This is the helix-turn-helix domain protein from Eubacteriales, and our starting binder was an antibody Fv, with HC and LC each numbered straight along the chain shown.

Target: MQEHNIFRAYRMKSGFTQCQLADLLDVDQTTISKWENGVAYPHVAVLLQFSRLVRADPRQLFDGIVKMERQKSRRSAM

Starting design: VH: EVQLVESGGGLVQPGGSLRLSCAASGFTSTKAIETWVRQAPGKGLEWVSVIIPKDDSNYADSVKGRFTISRHNSKNTLFLQMNSLRAEDTAVYYCARDDVYEDQEVWGQGTTVTVSS VL: DIQMTQSPSSLSASVGDRVTITCRASQSIDSSLNWYQQKPGKAPKLLIFAASSLETGAPSRFSGSGSGTDFTLTISSLQPEDFATYYCQQSLSIFSTTFGQGTKLEIK

Structure prediction before any mutation:
Amino acid sequence: MQEHNIFRAYRMKSGFTQCQLADLLDVDQTTISKWENGVAYPHVAVLLQFSRLVRADPRQLFDGIVKMERQKSRRSAM
Amino acid sequence: EVQLVESGGGLVQPGGSLRLSCAASGFTSTKAIETWVRQAPGKGLEWVSVIIPKDDSNYADSVKGRFTISRHNSKNTLFLQMNSLRAEDTAVYYCARDDVYEDQEVWGQGTTVTVSS
Amino acid sequence: DIQMTQSPSSLSASVGDRVTITCRASQSIDSSLNWYQQKPGKAPKLLIFAASSLETGAPSRFSGSGSGTDFTLTISSLQPEDFATYYCQQSLSIFSTTFGQGTKLEIK
């Protein structure tokens, strides 16, 4: 199954709830929700912490973020 | 740097109980993934249990119902309560900690549990 | 449960050799595969996470590859300090992980 949002995909795959992941990253649960809805993105340091927790390759995370941004730009241009 | 020291291992008869401790020194964060892994003599590694913030936890099927993982935040100590011990629980027990603010996963050196008549 | 099978169980090699160890999962774990090194009498040490990401402090001669069910750990030029037992571990969820049975690497 292909997930449109890379943060949600990795969180769900790793078995974390938003609350559990927020605790481990020391951010609010609403911050995780904003990432998963495309409202905001983590800055680089937090993104690296995320990659370590969910055992994600940072390169794959960057690729996923780029894909999400291209999709948003296409929708806005339409 | 966080350092982990396990203690509480020893010789115990089948059916007995033991409580293992894993004391963390250095940084004292309660926001970590904490794990017990065991290794029977001459055998491979076996995951036993995990705990994360707000005490969400899980166990390997082989120990579920007999072992309880817990922690004491004010003492920076992880515990493994082992009840109804069996010969197959004989192993070196390691604790491990993964804190997102550390560069590496940290392991203790292990404590030995022997279950024998 | 997801079962992890390593191959070979043991292997002899000489310093300078290229060494390959494989790990197979009983079902897809995407890229959620870690490699650990353990020397006798010591705790395990994480080398690689997410199938191919080198852990901080691990030597660059170690590399990992694979996705889905088939994974490989490669040592490009074996050094004397690399003689150890290697374990793969699936970590699709940190709430239920599984180690392979191990591969013992011995000096020839």
């Amino acid at each position: 199954m292909q997930e449109h949002n890379i943060f949600r995909a990795y969180r769900m795959k790793s078995g974390f709830t938003q609350c559990q992941l927020a605790d481990l990253l020391d951010v609010d649960q609403t911050t995780i929700s904003k990432w998963e809805n495309g409202v905001a993105y983590p800055h680089v340091a937090v993104l690296l912490q995320f990659s370590r927790l969910v055992r994600a390759d940072p390169r794959q995370l960057f690729d996923g973020i780029v894909k999400m941004e291209r999709q948003k730009s296409r929708r806005s241009a339409m | 740097e966080v350092q982990l020291v396990e203690s509480g291992g020893g010789l115990v008869q089948p059916g007995g109980s033991l409580r293992l401790s894993c004391a963390a020194s250095g940084f004292t964060s309660t926001k970590a993934i904490e794990t017990w892994v065991r290794q029977a003599p001459g055998k491979g590694l076996e995951w036993v249990s995990v705990i994360i913030p707000k005490d969400d936890s899980n166990y390997a099927d082989s120990v579920k119902g007999r072992f309880t993982i817990s922690r004491h935040n004010s003492k920076n100590t992880l515990f493994l309560q082992m009840n109804s011990l069996r010969a197959e629980d004989t192993a070196v027990y390691y604790c491990a900690r993964d804190d997102v603010y550390e560069d590496q996963e940290v392991w203790g050196q292990g404590t030995t549990v022997t279950v024998s008549s | 449960d997801i079962q992890m099978t390593q191959s070979p169980s043991s292997l002899s090699a000489s310093v300078g050799d290229r060494v390959t160890i494989t790990c197979r999962a009983s079902q897809s774990i995407d890229s959620s595969l870690n490699w650990y090194q353990q020397k006798p009498g010591k705790a395990p040490k994480l080398l690689i996470f997410a199938a191919s990401s080198l852990e901080t402090g691990a030597p660059s001669r170690f590399s990992g590859s694979g996705s889905g069910t088939d994974f490989t750990l490669t040592i490009s030029s074996l050094q004397p300090e690399d003689f150890a037992t290697y374990y793969c571990q699936q970590s699709l969820s940190i709430f239920s992980t599984t180690f392979g049975q191990g591969t013992k690497l011995e000096i020839k």

Every structure and every effect I describe was computed, not measured: plausible predictions from a structural model that nobody has yet tested.

## Variant 1: HC I52->N and LC L92->N

Together, HC I52->N and LC L92->N appeared to impair predicted binding to the target badly, so the starting design stayed the running best. HC I52, in CDR-H2, had packed against target Q20; LC L92, in CDR-L3, had lain against target K13. The model gave neither asparagine a placement we could trust. Swapping greasy side chains for polar ones probably cost packing, though the pair can't be separated.

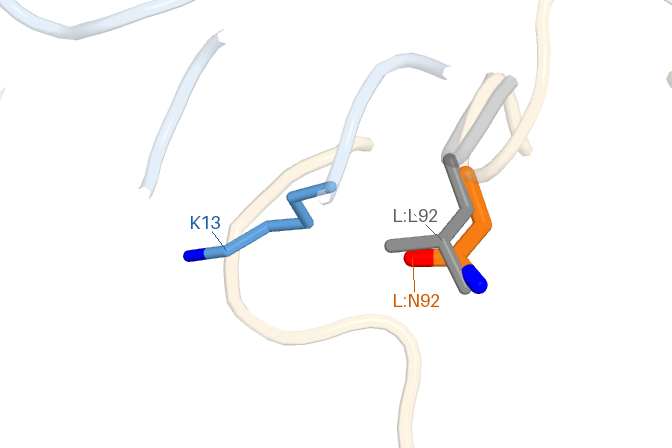
LC L92->N, laid onto the earlier design's pose, with the old side chain in gray, the new one in orange and target K13 in blue. The close-ups each come from a single predicted structure, whose polar contacts are dashed; the description keeps to bonds found in a majority of the models.

## Variant 2: LC S31->Y and LC S91->L

In silico, LC S31->Y with LC S91->L was predicted to leave affinity for the target about unchanged, and neither was kept. In CDR-L1, S31 had only grazed target Q60, while Y31 packed on it. In CDR-L3, L91 packed on target R55 and made a backbone H-bond to it. But LC L92 let go of target K13, which may have offset the gains.

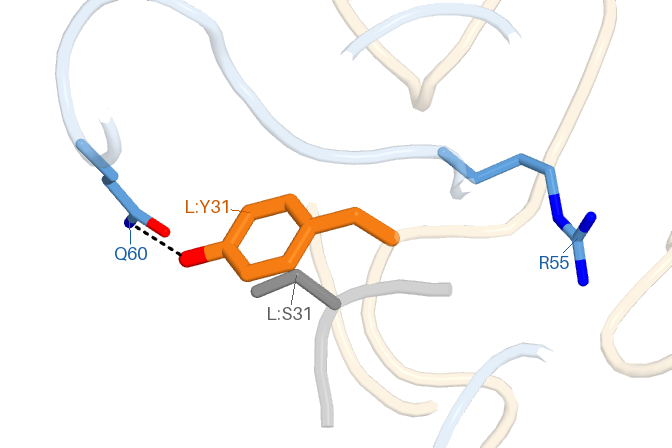
LC S31->Y beside target R55 and Q60.

## Variant 3: HC I52->L and HC Y101->K

So, the HC I52->L, Y101->K variant versus the running best: the variant was predicted to bind tighter, and it became the new running best. In CDR-H2, I52 had packed on target Q20 alone; L52 reached target F16 as well. In CDR-H3, Y101 had brushed target D26 and Q49, and K101 now brushed only D26. The extra greasy contact with F16 may have helped, but the two substitutions came together.

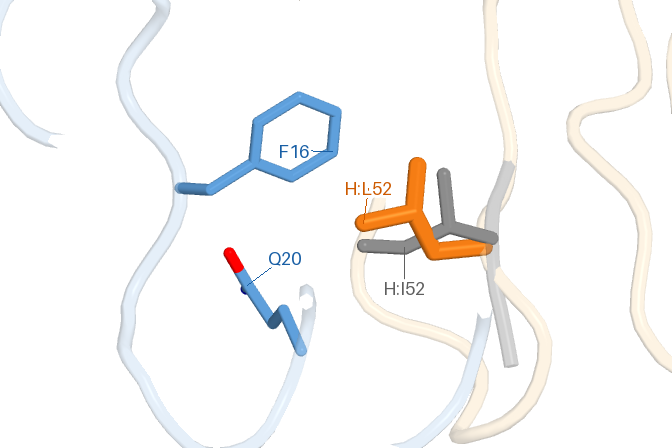
HC I52->L beside target F16 and Q20.

## Variant 4: HC L52->Y and LC L92->I

When HC L52->Y and LC L92->I were introduced, the modelled complex with the target was much weaker, and the running best stood. Y52 still packed on target F16 but lost Q20, perhaps because the aromatic ring was too bulky for that spot. LC I92 held on to target K13, just as leucine had. Nearby, LC A50 lost its contact with target R55, while HC I33 gained one with F16.

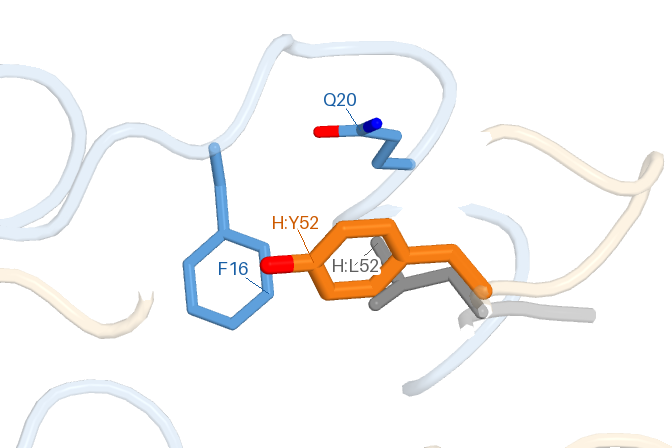
HC L52->Y beside target F16 and Q20.

## Variant 5: HC L52->Q and HC V100->R

HC L52->Q with V100->R, compared with the running best, was predicted to reduce affinity for the target sharply; neither was carried forward. L52 had packed on target F16 and Q20, and V100, in CDR-H3, on target Q49 and L53. Neither new side chain settled into a reliable position. Polar or charged groups probably suit these greasy contacts poorly.

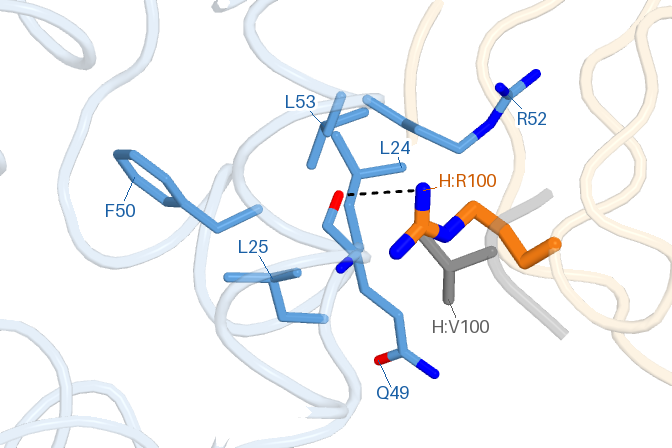
HC V100->R with target L24, L25, Q49, F50, R52 and L53.

## Variant 6: LC S31->H and LC L92->I

For LC S31->H with L92->I, predicted binding to the target was steady, and the running best didn't change. H31 packed on target Q60, where S31 had made only slight contact with Q60 and R55. I92 again lay against target K13, as L92 had. Similar size and greasiness probably explain why that exchange was tolerated here.

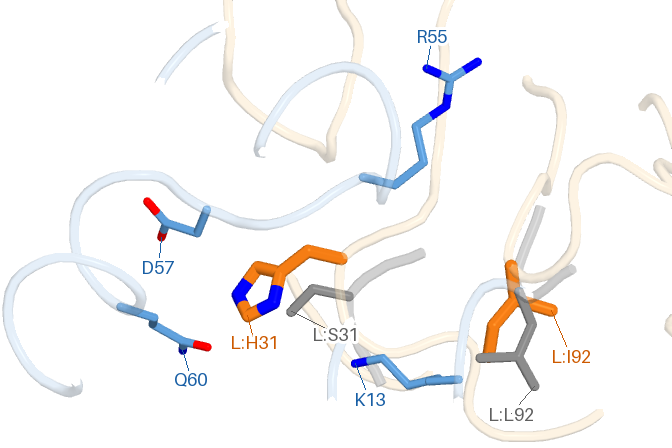
LC S31->H and L92->I beside target K13, R55, D57 and Q60.

## Variant 7: LC S91->D and LC I94->V

LC S91->D and I94->V together appeared to improve predicted binding to the target, and both were carried forward. S91 had hardly met target R55; D91 packed on it and formed a salt bridge. V94, also in CDR-L3, kept I94's contact with target F16. HC D98 gave up its own salt bridge with R55, and LC A50 lost target A56, but LC S32 gained packing on R55. Setting a negative charge against arginine was a likely benefit.

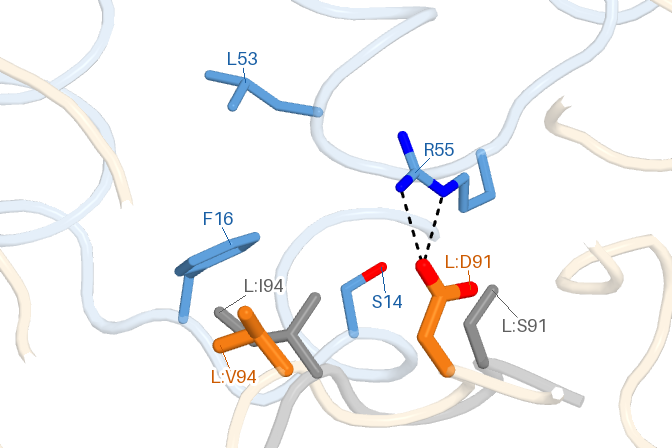
LC S91->D and I94->V beside target S14, F16, L53 and R55.

## Variant 8: HC K101->N and HC Q104->M

In silico, HC K101->N with Q104->M was predicted to lower affinity for the target greatly, so K101 and Q104 stayed. In the running best, K101 had packed on target D26 and formed a salt bridge with it; N101 only grazed target Q49. M104 touched target R52 as lightly as Q104 had. HC D103 also lost its salt bridge with R52. Losing charge pairs is a reasonable explanation, though not one tied to either substitution alone.

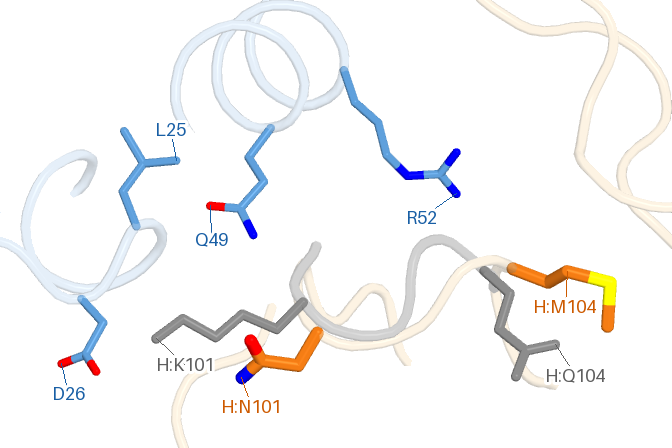
HC K101->N and Q104->M with target L25, D26, Q49 and R52.

## Variant 9: HC P53->W and LC S32->L

So, the HC P53->W, LC S32->L variant versus the running best: the variant was predicted to bind much weaker and was dropped. In CDR-H2, P53 had packed on target D23 and L24; W53 kept only D23. In CDR-L1, L32 lost S32's packing on target R55. Elsewhere, HC D103 lost its salt bridge with target R52, and LC D30 its packing on target K13. Tryptophan's bulk may have upset the fit.

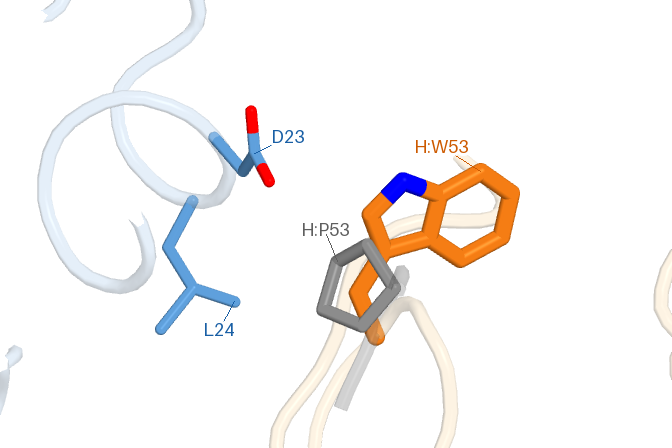
HC P53->W beside target D23 and L24.

## Variant 10: HC D56->Y and LC V94->L

When HC D56->Y and LC V94->L were introduced, the modelled complex with the target was far weaker, and the running best held. D56, in CDR-H2, had made an H-bond to target Q20, and V94 had packed on target F16. Neither replacement was placed dependably. Tyrosine is bulkier and lacks aspartate's charge, so it may have fitted badly, but leucine's share of the loss is unknown.

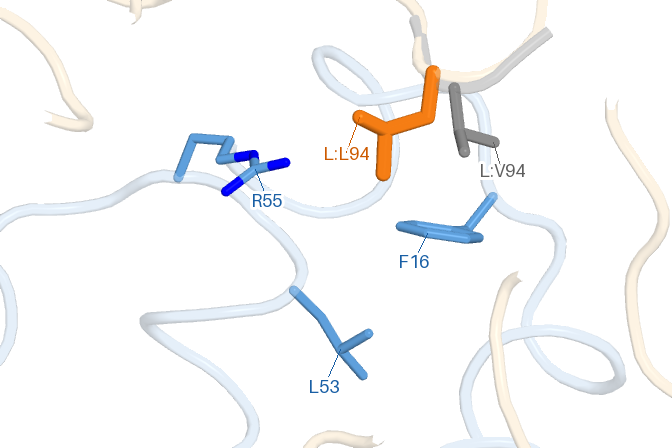
LC V94->L beside target F16, L53 and R55.

## Variant 11: HC K31->N and HC D98->L

HC K31->N with D98->L, compared with the running best, was predicted to roughly preserve affinity for the target; neither was adopted. In CDR-H1, N31 lost K31's salt bridge with target D26, leaving light touches. In CDR-H3, L98 packed on target R52 where D98 had formed a salt bridge. HC V100 also packed on R52, and LC D91 and L92 made backbone H-bonds to target R55. These gains may have made up for the lost charge pairs.

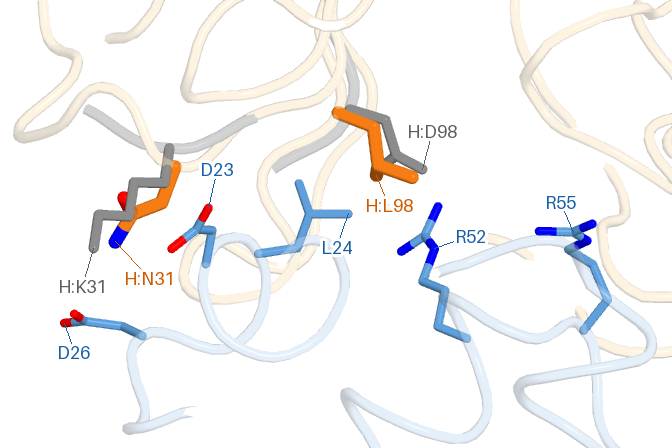
HC K31->N and D98->L with target D23, L24, D26, R52 and R55.

## Variant 12: HC A32->F and LC D30->W

For HC A32->F with LC D30->W, predicted binding to the target was about steady, and the running best stayed put. F32, in CDR-H1, brushed target L24 no more firmly than A32 had. In CDR-L1, D30 had packed on target K13 and paired with its charge; W30 gave up the salt bridge but packed on both K13 and target Y10. That broad aromatic contact may have compensated.

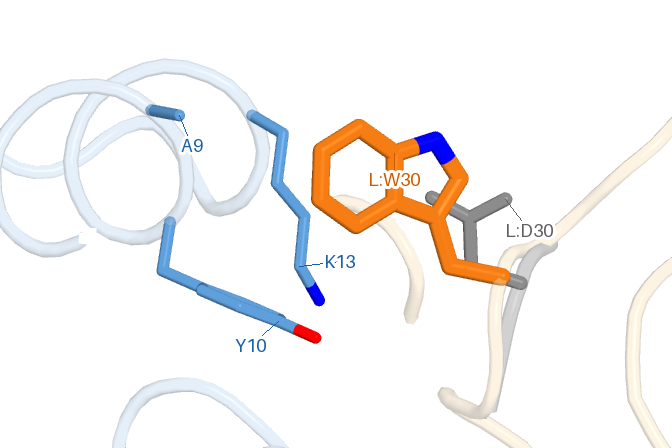
LC D30->W beside target A9, Y10 and K13.

## Variant 13: LC S31->R and LC E55->Q

LC S31->R and E55->Q appeared to have almost no effect on predicted binding to the target, so neither was kept. R31 made only slight contact with target R55 and D57. In CDR-L2, Q55 exchanged E55's salt bridge with target R52 for an H-bond. HC V100 also gained packing on R52, and together these may have covered the lost charge pair.

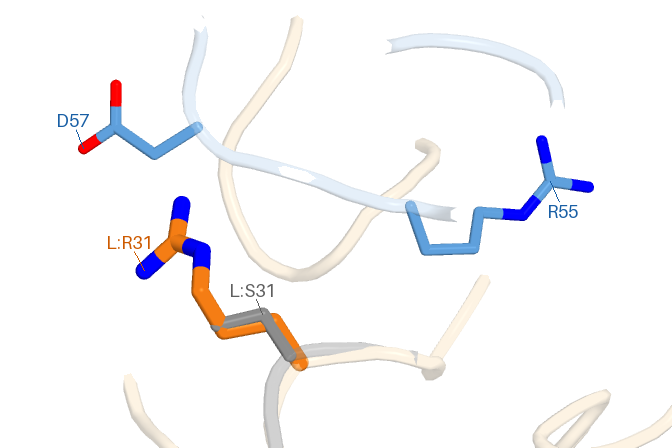
LC S31->R beside target R55 and D57.

## Variant 14: LC S31->T and LC S53->Q

In silico, LC S31->T with S53->Q was predicted to raise affinity for the target, and both entered the new running best. T31 made an H-bond to the backbone of target R55, which S31 had merely grazed. In CDR-L2, S53 had no lasting contact, and Q53 only skimmed target D57 and P58. LC N34 also gained an H-bond to R55. The added polar contacts with R55 were probably useful, though the substitutions weren't tested apart.

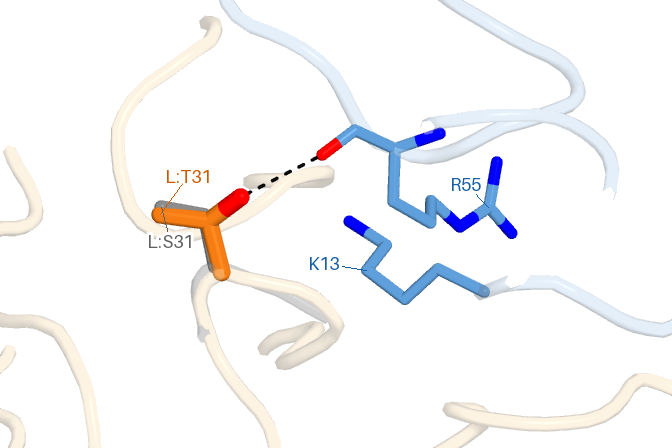
LC S31->T beside target K13 and R55.

## Variant 15: HC I33->V and HC P53->L

So, the HC I33->V, P53->L variant versus the running best: the variant was predicted to bind far weaker and was set aside. The direct contacts explain little of this: V33 still packed on target L24, and L53 on target D23 and L24. Around them, HC K54 lost its packing on D23 and HC D103 its salt bridge with target R52, though HC D98 gained one with target R55.

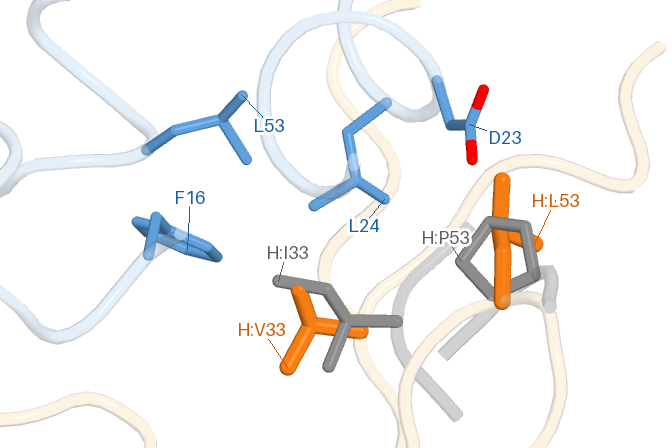
HC I33->V and P53->L with target F16, D23, L24 and L53.

## Variant 16: HC D103->K and LC N34->S

When HC D103->K and LC N34->S were introduced, the modelled complex with the target was weaker, and the running best was unchanged. D103, in CDR-H3, had formed a salt bridge with target R52; K103 barely met it. In CDR-L1, S34 lost N34's H-bond to target R55. Placing lysine near arginine sets like charges together, a probable part of the penalty.

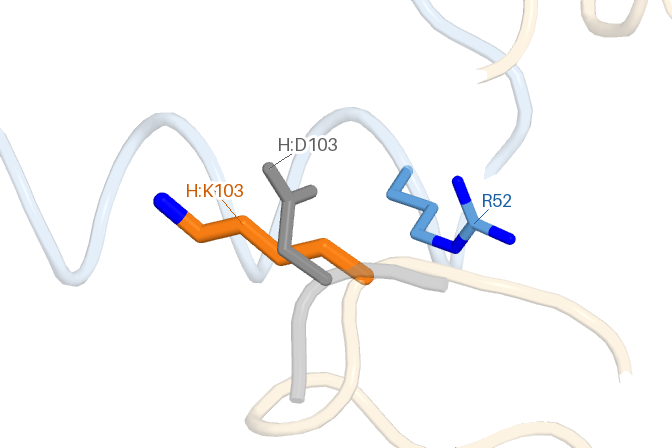
HC D103->K beside target R52.

## Variant 17: LC D30->N and LC D91->Q

LC D30->N with D91->Q, compared with the running best, was predicted to reduce affinity for the target; both aspartates stayed. N30 lost the packing and salt bridge with target K13, keeping only faint contacts. Q91 still packed on target R55, with an H-bond in place of the salt bridge. HC D98 regained a salt bridge with R55, evidently not enough to compensate. Removing two negative charges facing basic residues is the likely cause.

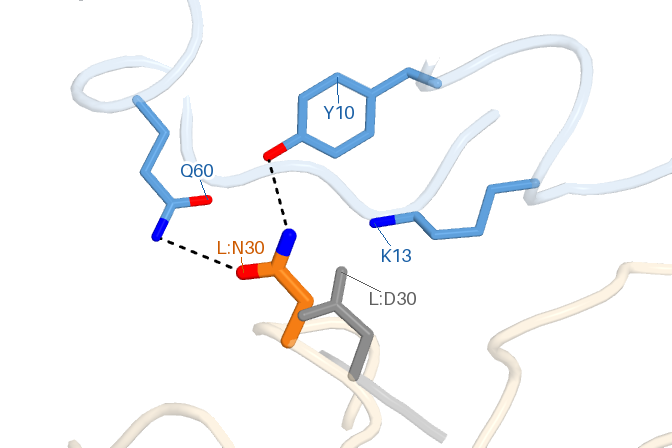
LC D30->N beside target Y10, K13 and Q60.

## Where the design ended up

The best design was variant 14, carrying HC I52->L and Y101->K, and LC S31->T, S53->Q, S91->D and I94->V. It was predicted to bind far better than the start.

Final design: VH: EVQLVESGGGLVQPGGSLRLSCAASGFTSTKAIETWVRQAPGKGLEWVSVILPKDDSNYADSVKGRFTISRHNSKNTLFLQMNSLRAEDTAVYYCARDDVKEDQEVWGQGTTVTVSS VL: DIQMTQSPSSLSASVGDRVTITCRASQSIDTSLNWYQQKPGKAPKLLIFAASQLETGAPSRFSGSGSGTDFTLTISSLQPEDFATYYCQQDLSVFSTTFGQGTKLEIK

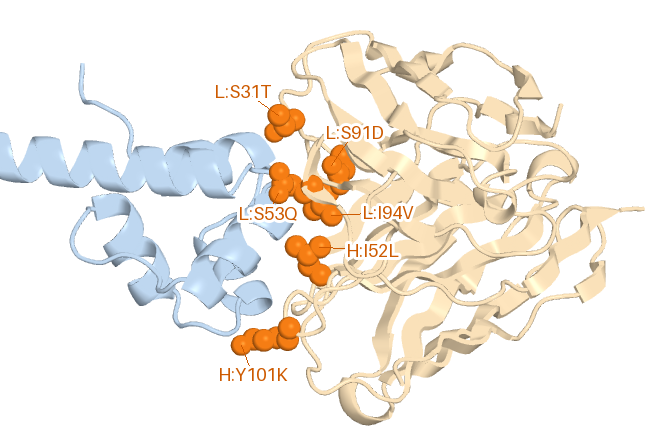
The whole final complex, with the target in pale blue, the binder in pale orange and the side chains that differ from the start as orange spheres.

## What this target wants from a binder

The predictions favor acidic side chains facing the target's basic residues: LC D91 toward R55, HC D103 toward R52 and LC D30 toward K13. Tryptophan at LC 30 was tolerated, so broad aromatic packing may substitute there. HC D98 and LC E55 looked more replaceable, in the pairs tried. On the acidic side, HC K101 suits D26, while HC K31 seemed less critical.

Around F16 and Q20, the predictions favor leucine at HC 52; asparagine, glutamine and tyrosine all appeared in much weaker variants. Valine suits LC 94, facing F16, and HC 100, facing Q49 and L53. LC 92 accepts leucine or isoleucine against K13. At HC 53, proline looks worth keeping, since both variants that replaced it fell sharply. HC D56, with its H-bond to Q20, also seems best left alone.

Around R55, small polar groups at LC 31 and 34 look helpful, whereas larger side chains at LC 31 brought no predicted gain. What to avoid, then, is polarity in the greasy contacts, bulk in CDR-H2 and positive charge beside R52. Most substitutions were tested in pairs, so these remain leanings, not rules.